# Reshaping a nanobody against a CDI immunity protein

The starting design was a nanobody that rested its CDR2 and CDR3 loops on a CDI immunity protein domain-containing protein from Bacillaceae. All structures and binding outcomes here were predicted, not measured.

Target sequence: MLQIDSKEEIKEFMETFFGNMGVNKFIRVLNEFKNRTGFGMENIHILFYNDFEEWDEFRCKENEVSLIMEYPAVAEDTIGYTDFLQLYIFLVAKSKNYILKQPELLEEINELLKEVKNAFGLE

Starting nanobody: EVQLVESGGGLVQPGGSLTLSCAASGSPLSRYANAWYRQAPGKKRELVAEIQTNGGTNYMDSVKGRFTISRDNAKNSVYLQMNSLRAEDTAVYYCAAHKSWRKDPNNFHWGQGTLVTVSS

Numbering runs sequentially along each chain, not by an antibody scheme. In CDR2, Gln52, Thr53 and Asn54 hydrogen-bonded to target Glu57, while Asn58 lay against target Trp55. CDR3 set Trp101 on a partly hydrophobic patch, flanked by basic residues paired with target carboxylates.

## Step 1

Ser100→Val, Trp101→Tyr and Lys103→Gly changed CDR3. Ser100 had grazed target Asp56 and Phe58, Trp101 had covered the patch around target Ile68, and Lys103 had formed a salt bridge with target Asp56.

Predicted affinity fell sharply, and no reliable pose emerged. Shrinking the ring while removing a charge pair may have cost too much.

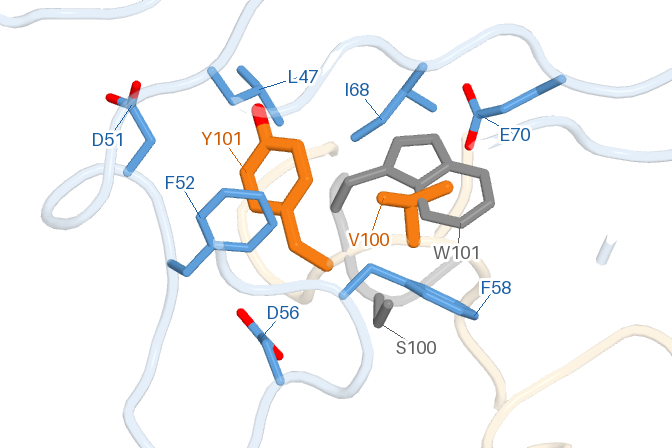
Trp101→Tyr and Ser100→Val near target Phe58, Ile68 and Glu70, with old side chains gray, new ones orange and target residues blue. The close-ups each come from a single predicted structure, whose polar contacts are dashed; a bond that most other predictions lack is treated as absent in the text.

## Step 2

The same positions, facing target Asp56 and the hydrophobic patch, received Ser100→Phe, Trp101→Asn and Lys103→Phe.

This set was expected to reduce affinity greatly. The nanobody could not be placed with confidence, suggesting that neighboring rings did not substitute for the indole and salt bridge.

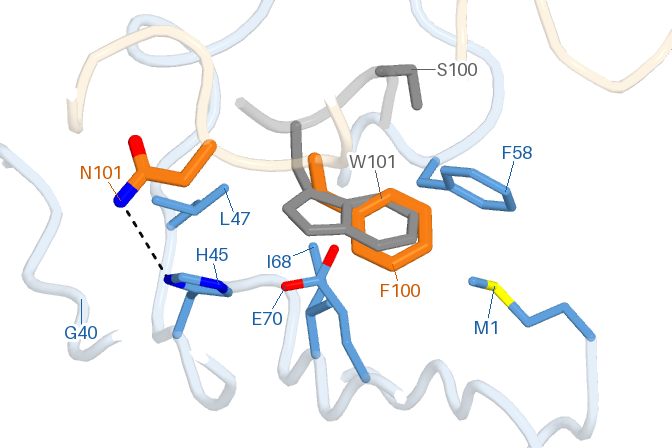
Trp101→Asn and Ser100→Phe near target His45, Phe58 and Ile68.

## Step 3

Trp101→Lys came alone. The indole had touched target Met1, His45, Phe58, Ile68, Glu70 and Asp77, hydrogen-bonding to Glu70.

Predicted affinity dropped steeply, leaving no dependable pose. Despite the nearby acids, a flexible, charged chain probably could not replace a broad aromatic face.

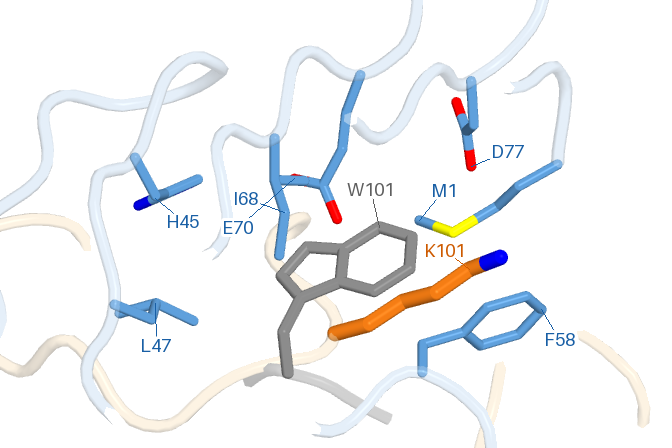
Trp101→Lys among target His45, Phe58, Ile68 and Glu70.

## Step 4

Thr53→Gln and Asn54→Asp altered hydrogen-bond partners of target Glu57. Arg102→His replaced a residue bonded to the target's Glu42 backbone and Glu70 carboxylate.

Predicted affinity fell far below that of the start, still the running best, and the pose was uncertain. Asp54 may have repelled target Glu57, while mostly neutral histidine would pair poorly with an acid.

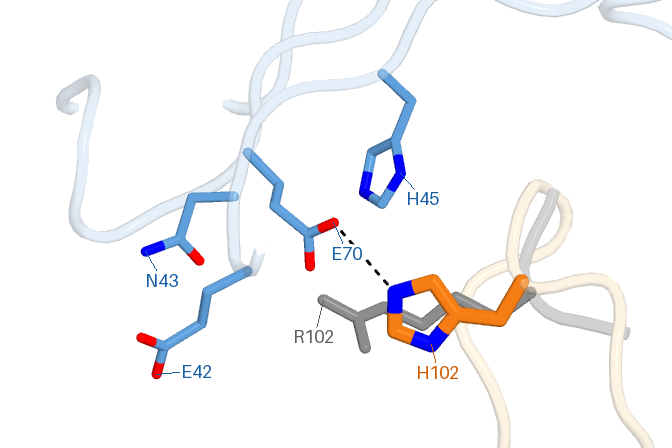
Arg102→His beside target Glu42 and Glu70.

## Step 5

Asn58→His joined Ser100→Val and Trp101→Tyr. Asn58 had touched target Trp55, Ser100 had made only glancing contact, and Trp101 had occupied the hydrophobic patch.

The combination was expected to enhance affinity and became the running best.

The pose shifted. His58 stayed on target Trp55, Tyr101 lay against target His45 and Leu47, and Val100 met target Phe52, Phe58 and Ile68, its backbone bonding to target Glu70. Binder Arg31 reached target Tyr71, and binder Leu47 and Glu50 engaged target Trp55. Among the losses was Lys99's salt bridge to target Asp77.

Valine and tyrosine apparently shared the tryptophan's former role. Both also appeared in step 1, so gaining His58, keeping Lys103, or both probably made the difference.

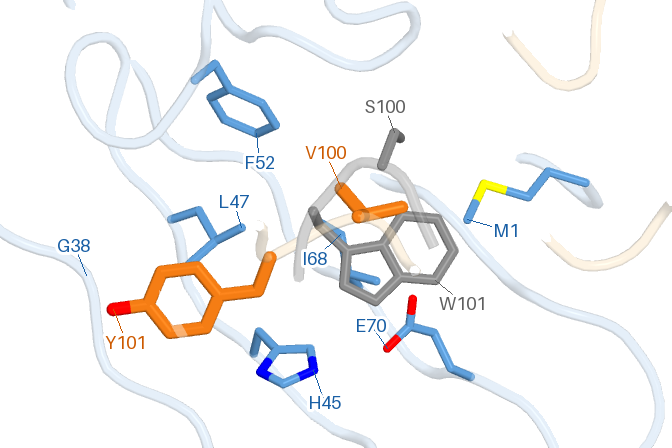
Trp101→Tyr and Ser100→Val with target His45, Leu47, Phe52 and Ile68.

## Step 6

Next came His58→Val, Lys99→Arg and Tyr101→His. His58 had contacted target Trp55, Lys99 target Glu70 and Tyr71, and Tyr101 target His45 and Leu47.

Predicted affinity fell heavily, with no trustworthy pose. A smaller, more polar ring at 101 may have packed poorly, though its effect was not isolated.

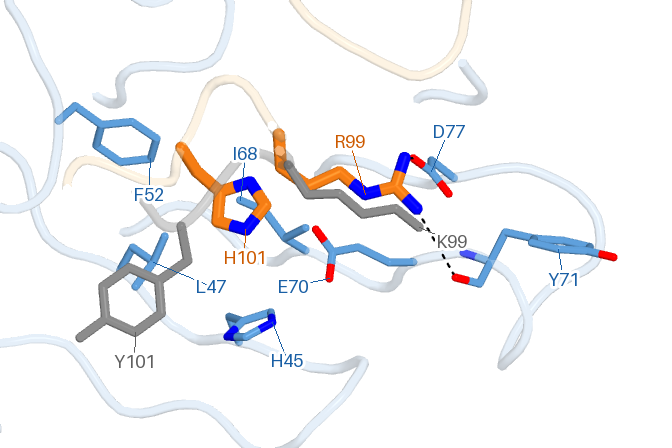
Tyr101→His and Lys99→Arg near target His45, Leu47, Glu70 and Tyr71.

## Step 7

Gln52→Asn, His58→Tyr and Lys103→Ser were combined. Gln52 and Lys103 had bonded to the target backbone at Glu57 and Asn50, respectively, while His58 had leaned on target Trp55.

A large reduction in affinity was predicted. Without a credible pose, one possibility is that the shortened side chains could no longer reach the backbone.

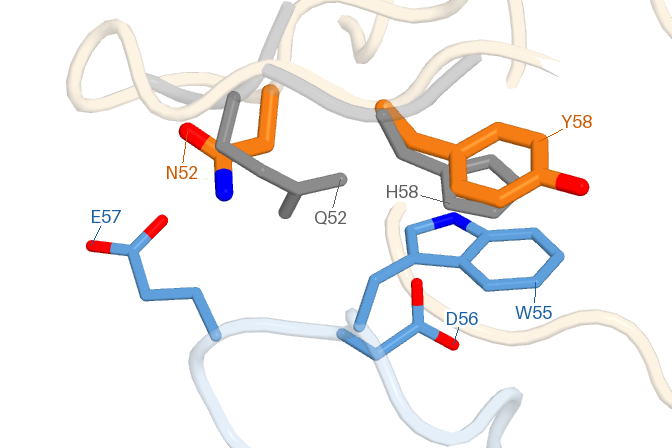
Gln52→Asn and His58→Tyr beside target Trp55 and Glu57.

## Step 8

Gln52→Tyr and His58→Ile changed the residues on target Glu57 and Trp55. Arg102→Ile replaced one that had touched target Glu53 and paired with target Asp56.

Predicted affinity fell sharply, and the placement was unresolved. Isoleucine plausibly suited this acidic loop poorly, although either CDR2 replacement could have contributed.

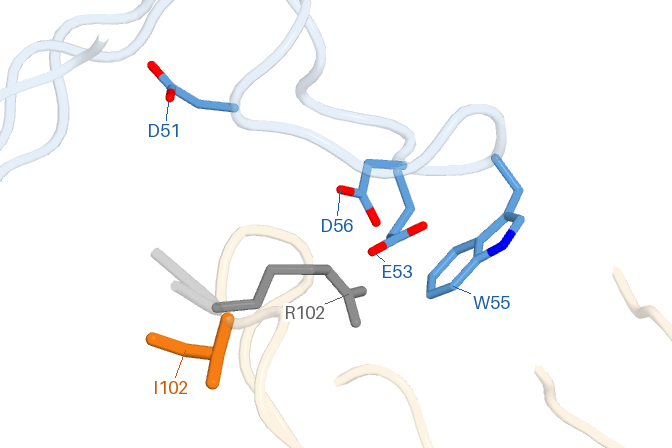
Arg102→Ile near target Glu53 and Asp56.

## Step 9

Lys99→Gly removed a side chain at a position that had lain against target Glu70 and hydrogen-bonded to the backbone of target Tyr71.

Predicted affinity rose, making this the running best.

Gly99 only brushed target Glu70, but Arg31 gained a salt bridge to target Asp77 and Asp104 reached target His45. Val100 exchanged packing against target Phe52 for Glu70. Glycine's small size and flexibility probably let the surrounding loops settle.

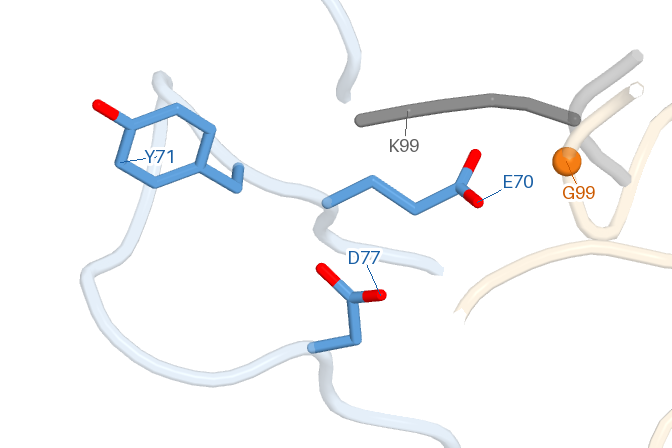
Lys99→Gly beside target Glu70, Tyr71 and Asp77.

## Step 10

His58→Val, now alone, replaced the ring resting on target Trp55.

It was expected to reduce affinity. Valine still touched the tryptophan, but Gln52 lost its bond to the backbone of target Glu57. A flat imidazole may position CDR2 better than a short, branched chain.

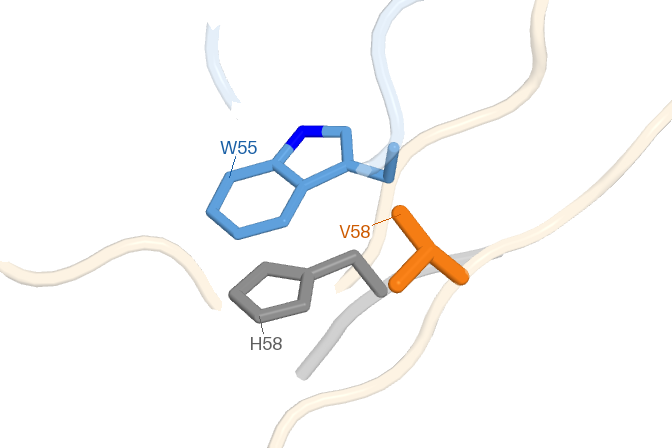
His58→Val against target Trp55.

## Step 11

Tyr101→Arg came with Lys103→Ser and Asn106→Asp. Of the old residues, only Tyr101 had steady contacts, with target His45 and Leu47.

Predicted affinity dropped steeply. Arg101 kept those partners and added target Gly40, but Arg31, Asp104 and Asn107 lost their contacts with target Asp77, His45 and Glu70, respectively. As in step 3, a long cation at 101 may have unsettled the interface.

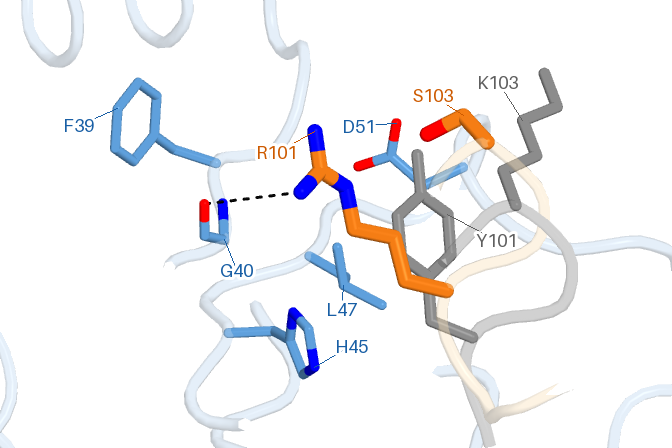
Tyr101→Arg and Lys103→Ser near target Gly40, His45 and Leu47.

## Step 12

Arg31→Tyr, Thr53→Asn and Gly99→Ser spanned all three CDRs. Arg31 had engaged target Tyr71 and Asp77, Thr53 had bonded to target Glu57, and Gly99 had skimmed target Glu70.

The set was expected to reduce affinity greatly. Tyr31 retained target Tyr71 without the salt bridge, Ser99 still skimmed target Glu70, and Asn53 merely grazed target Asp77. Positions 52 to 54 all lost their hydrogen bonds to target Glu57, likely a major cost.

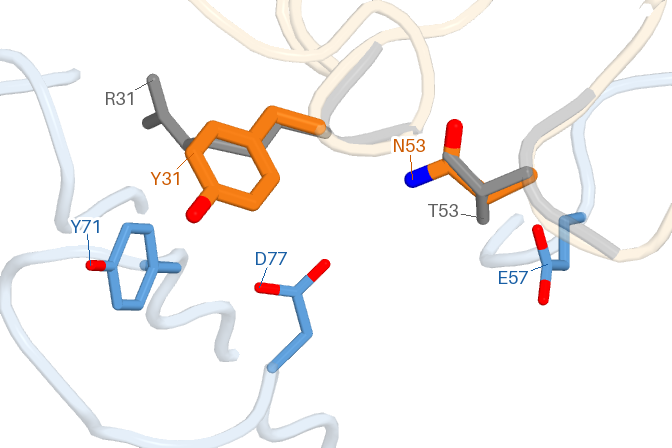
Arg31→Tyr and Thr53→Asn near target Glu57, Tyr71 and Asp77, with the old binder laid onto the new pose.

## Step 13

Tyr101→Phe took the hydroxyl off the ring contacting target His45 and Leu47.

Predicted affinity was essentially unchanged, and the running best kept tyrosine. Phenylalanine made the same contacts, suggesting that the ring did the work.

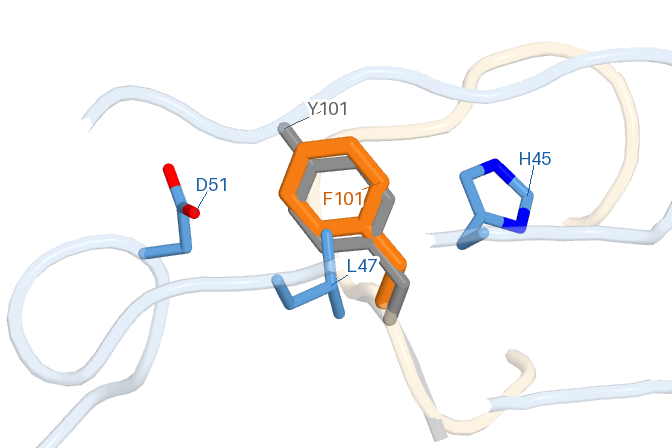
Tyr101→Phe against target His45 and Leu47.

## Step 14

Arg31→Asn, Asn54→Gln and Arg102→Gln followed. The arginines had paired with target Asp77 and Asp56, and Asn54's backbone had bonded to target Glu57.

Predicted affinity fell heavily, and no convincing pose remained. Removing both positive charges probably weakened attraction to this acidic surface.

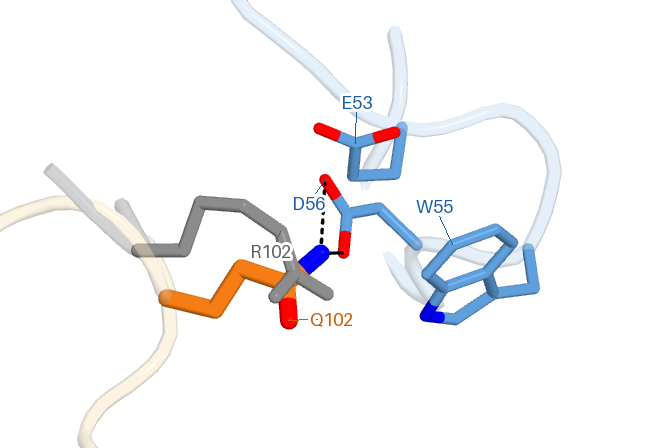
Arg102→Gln near target Glu53 and Asp56.

## Step 15

Gln52→Tyr, Asp104→Leu and Asn107→Asp were tried together. Gln52 and Asn107 had hydrogen-bonded to target Glu57 and Glu70, while Asp104 had touched target His45.

Affinity was expected to fall greatly, and the pose was unreliable. Tyrosine may have crowded CDR2, and Asp107 may have repelled target Glu70.

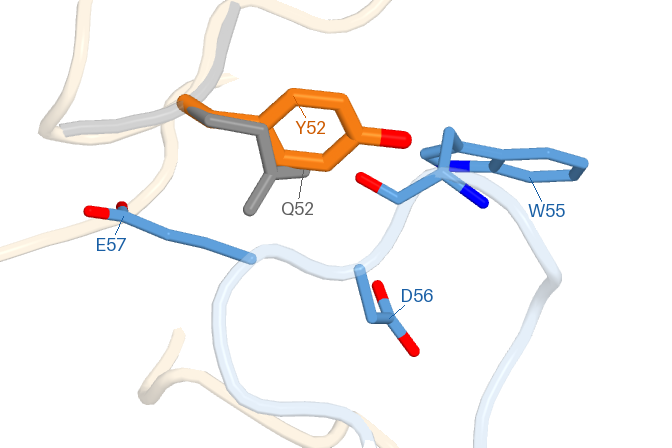
Gln52→Tyr near target Trp55, Asp56 and Glu57, with the variant laid onto the earlier design's pose.

## Step 16

Ala33→Pro, Pro105→Glu and Asn106→Asp changed residues with no persistent target contact.

Predicted affinity fell. The new residues made no lasting contacts either, but Asn107 lost its bond to target Glu70. Direct contacts explain little here; altered loop shape or added negative charge may have been responsible.

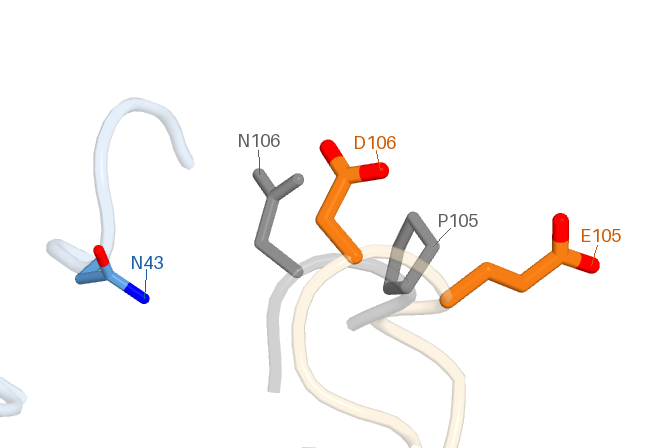
Asn106→Asp and Pro105→Glu with target Asn43.

## The resulting design

The best variant overall came from step 9, carrying Asn58→His, Lys99→Gly, Ser100→Val and Trp101→Tyr. Its predicted affinity was far above the start's, and its interface was modelled with moderate confidence.

Final nanobody: EVQLVESGGGLVQPGGSLTLSCAASGSPLSRYANAWYRQAPGKKRELVAEIQTNGGTHYMDSVKGRFTISRDNAKNSVYLQMNSLRAEDTAVYYCAAHGVYRKDPNNFHWGQGTLVTVSS

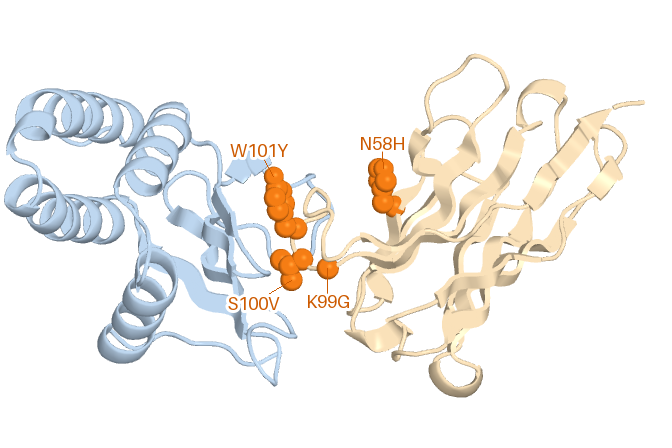
The final complex, with the target pale blue, the binder pale orange and side chains that differ from the start as orange spheres.

## What this target wants from a binder

The predictions favored a hydrophobic center with polar partners around it. In CDR3, that meant a compact nonpolar residue at 100 against target Phe58 and Ile68, tyrosine or phenylalanine at 101 against target His45 and Leu47, and glycine rather than lysine at 99. Target Trp55 was covered by binder His58, preferred over valine, and framework Leu47.

At the rim, the favored design kept Gln52, Thr53 and Asn54 hydrogen-bonded to target Glu57, Asn107 bonded to target Glu70, and arginines at 31 and 102 paired with target Asp77 and Asp56.

The predictions disfavored a positive charge at 101, disturbing positions 52 to 54, removing those arginines, and adding acids near this already acidic surface. Most of these warnings came from combined replacements, so they apply less certainly to any single residue.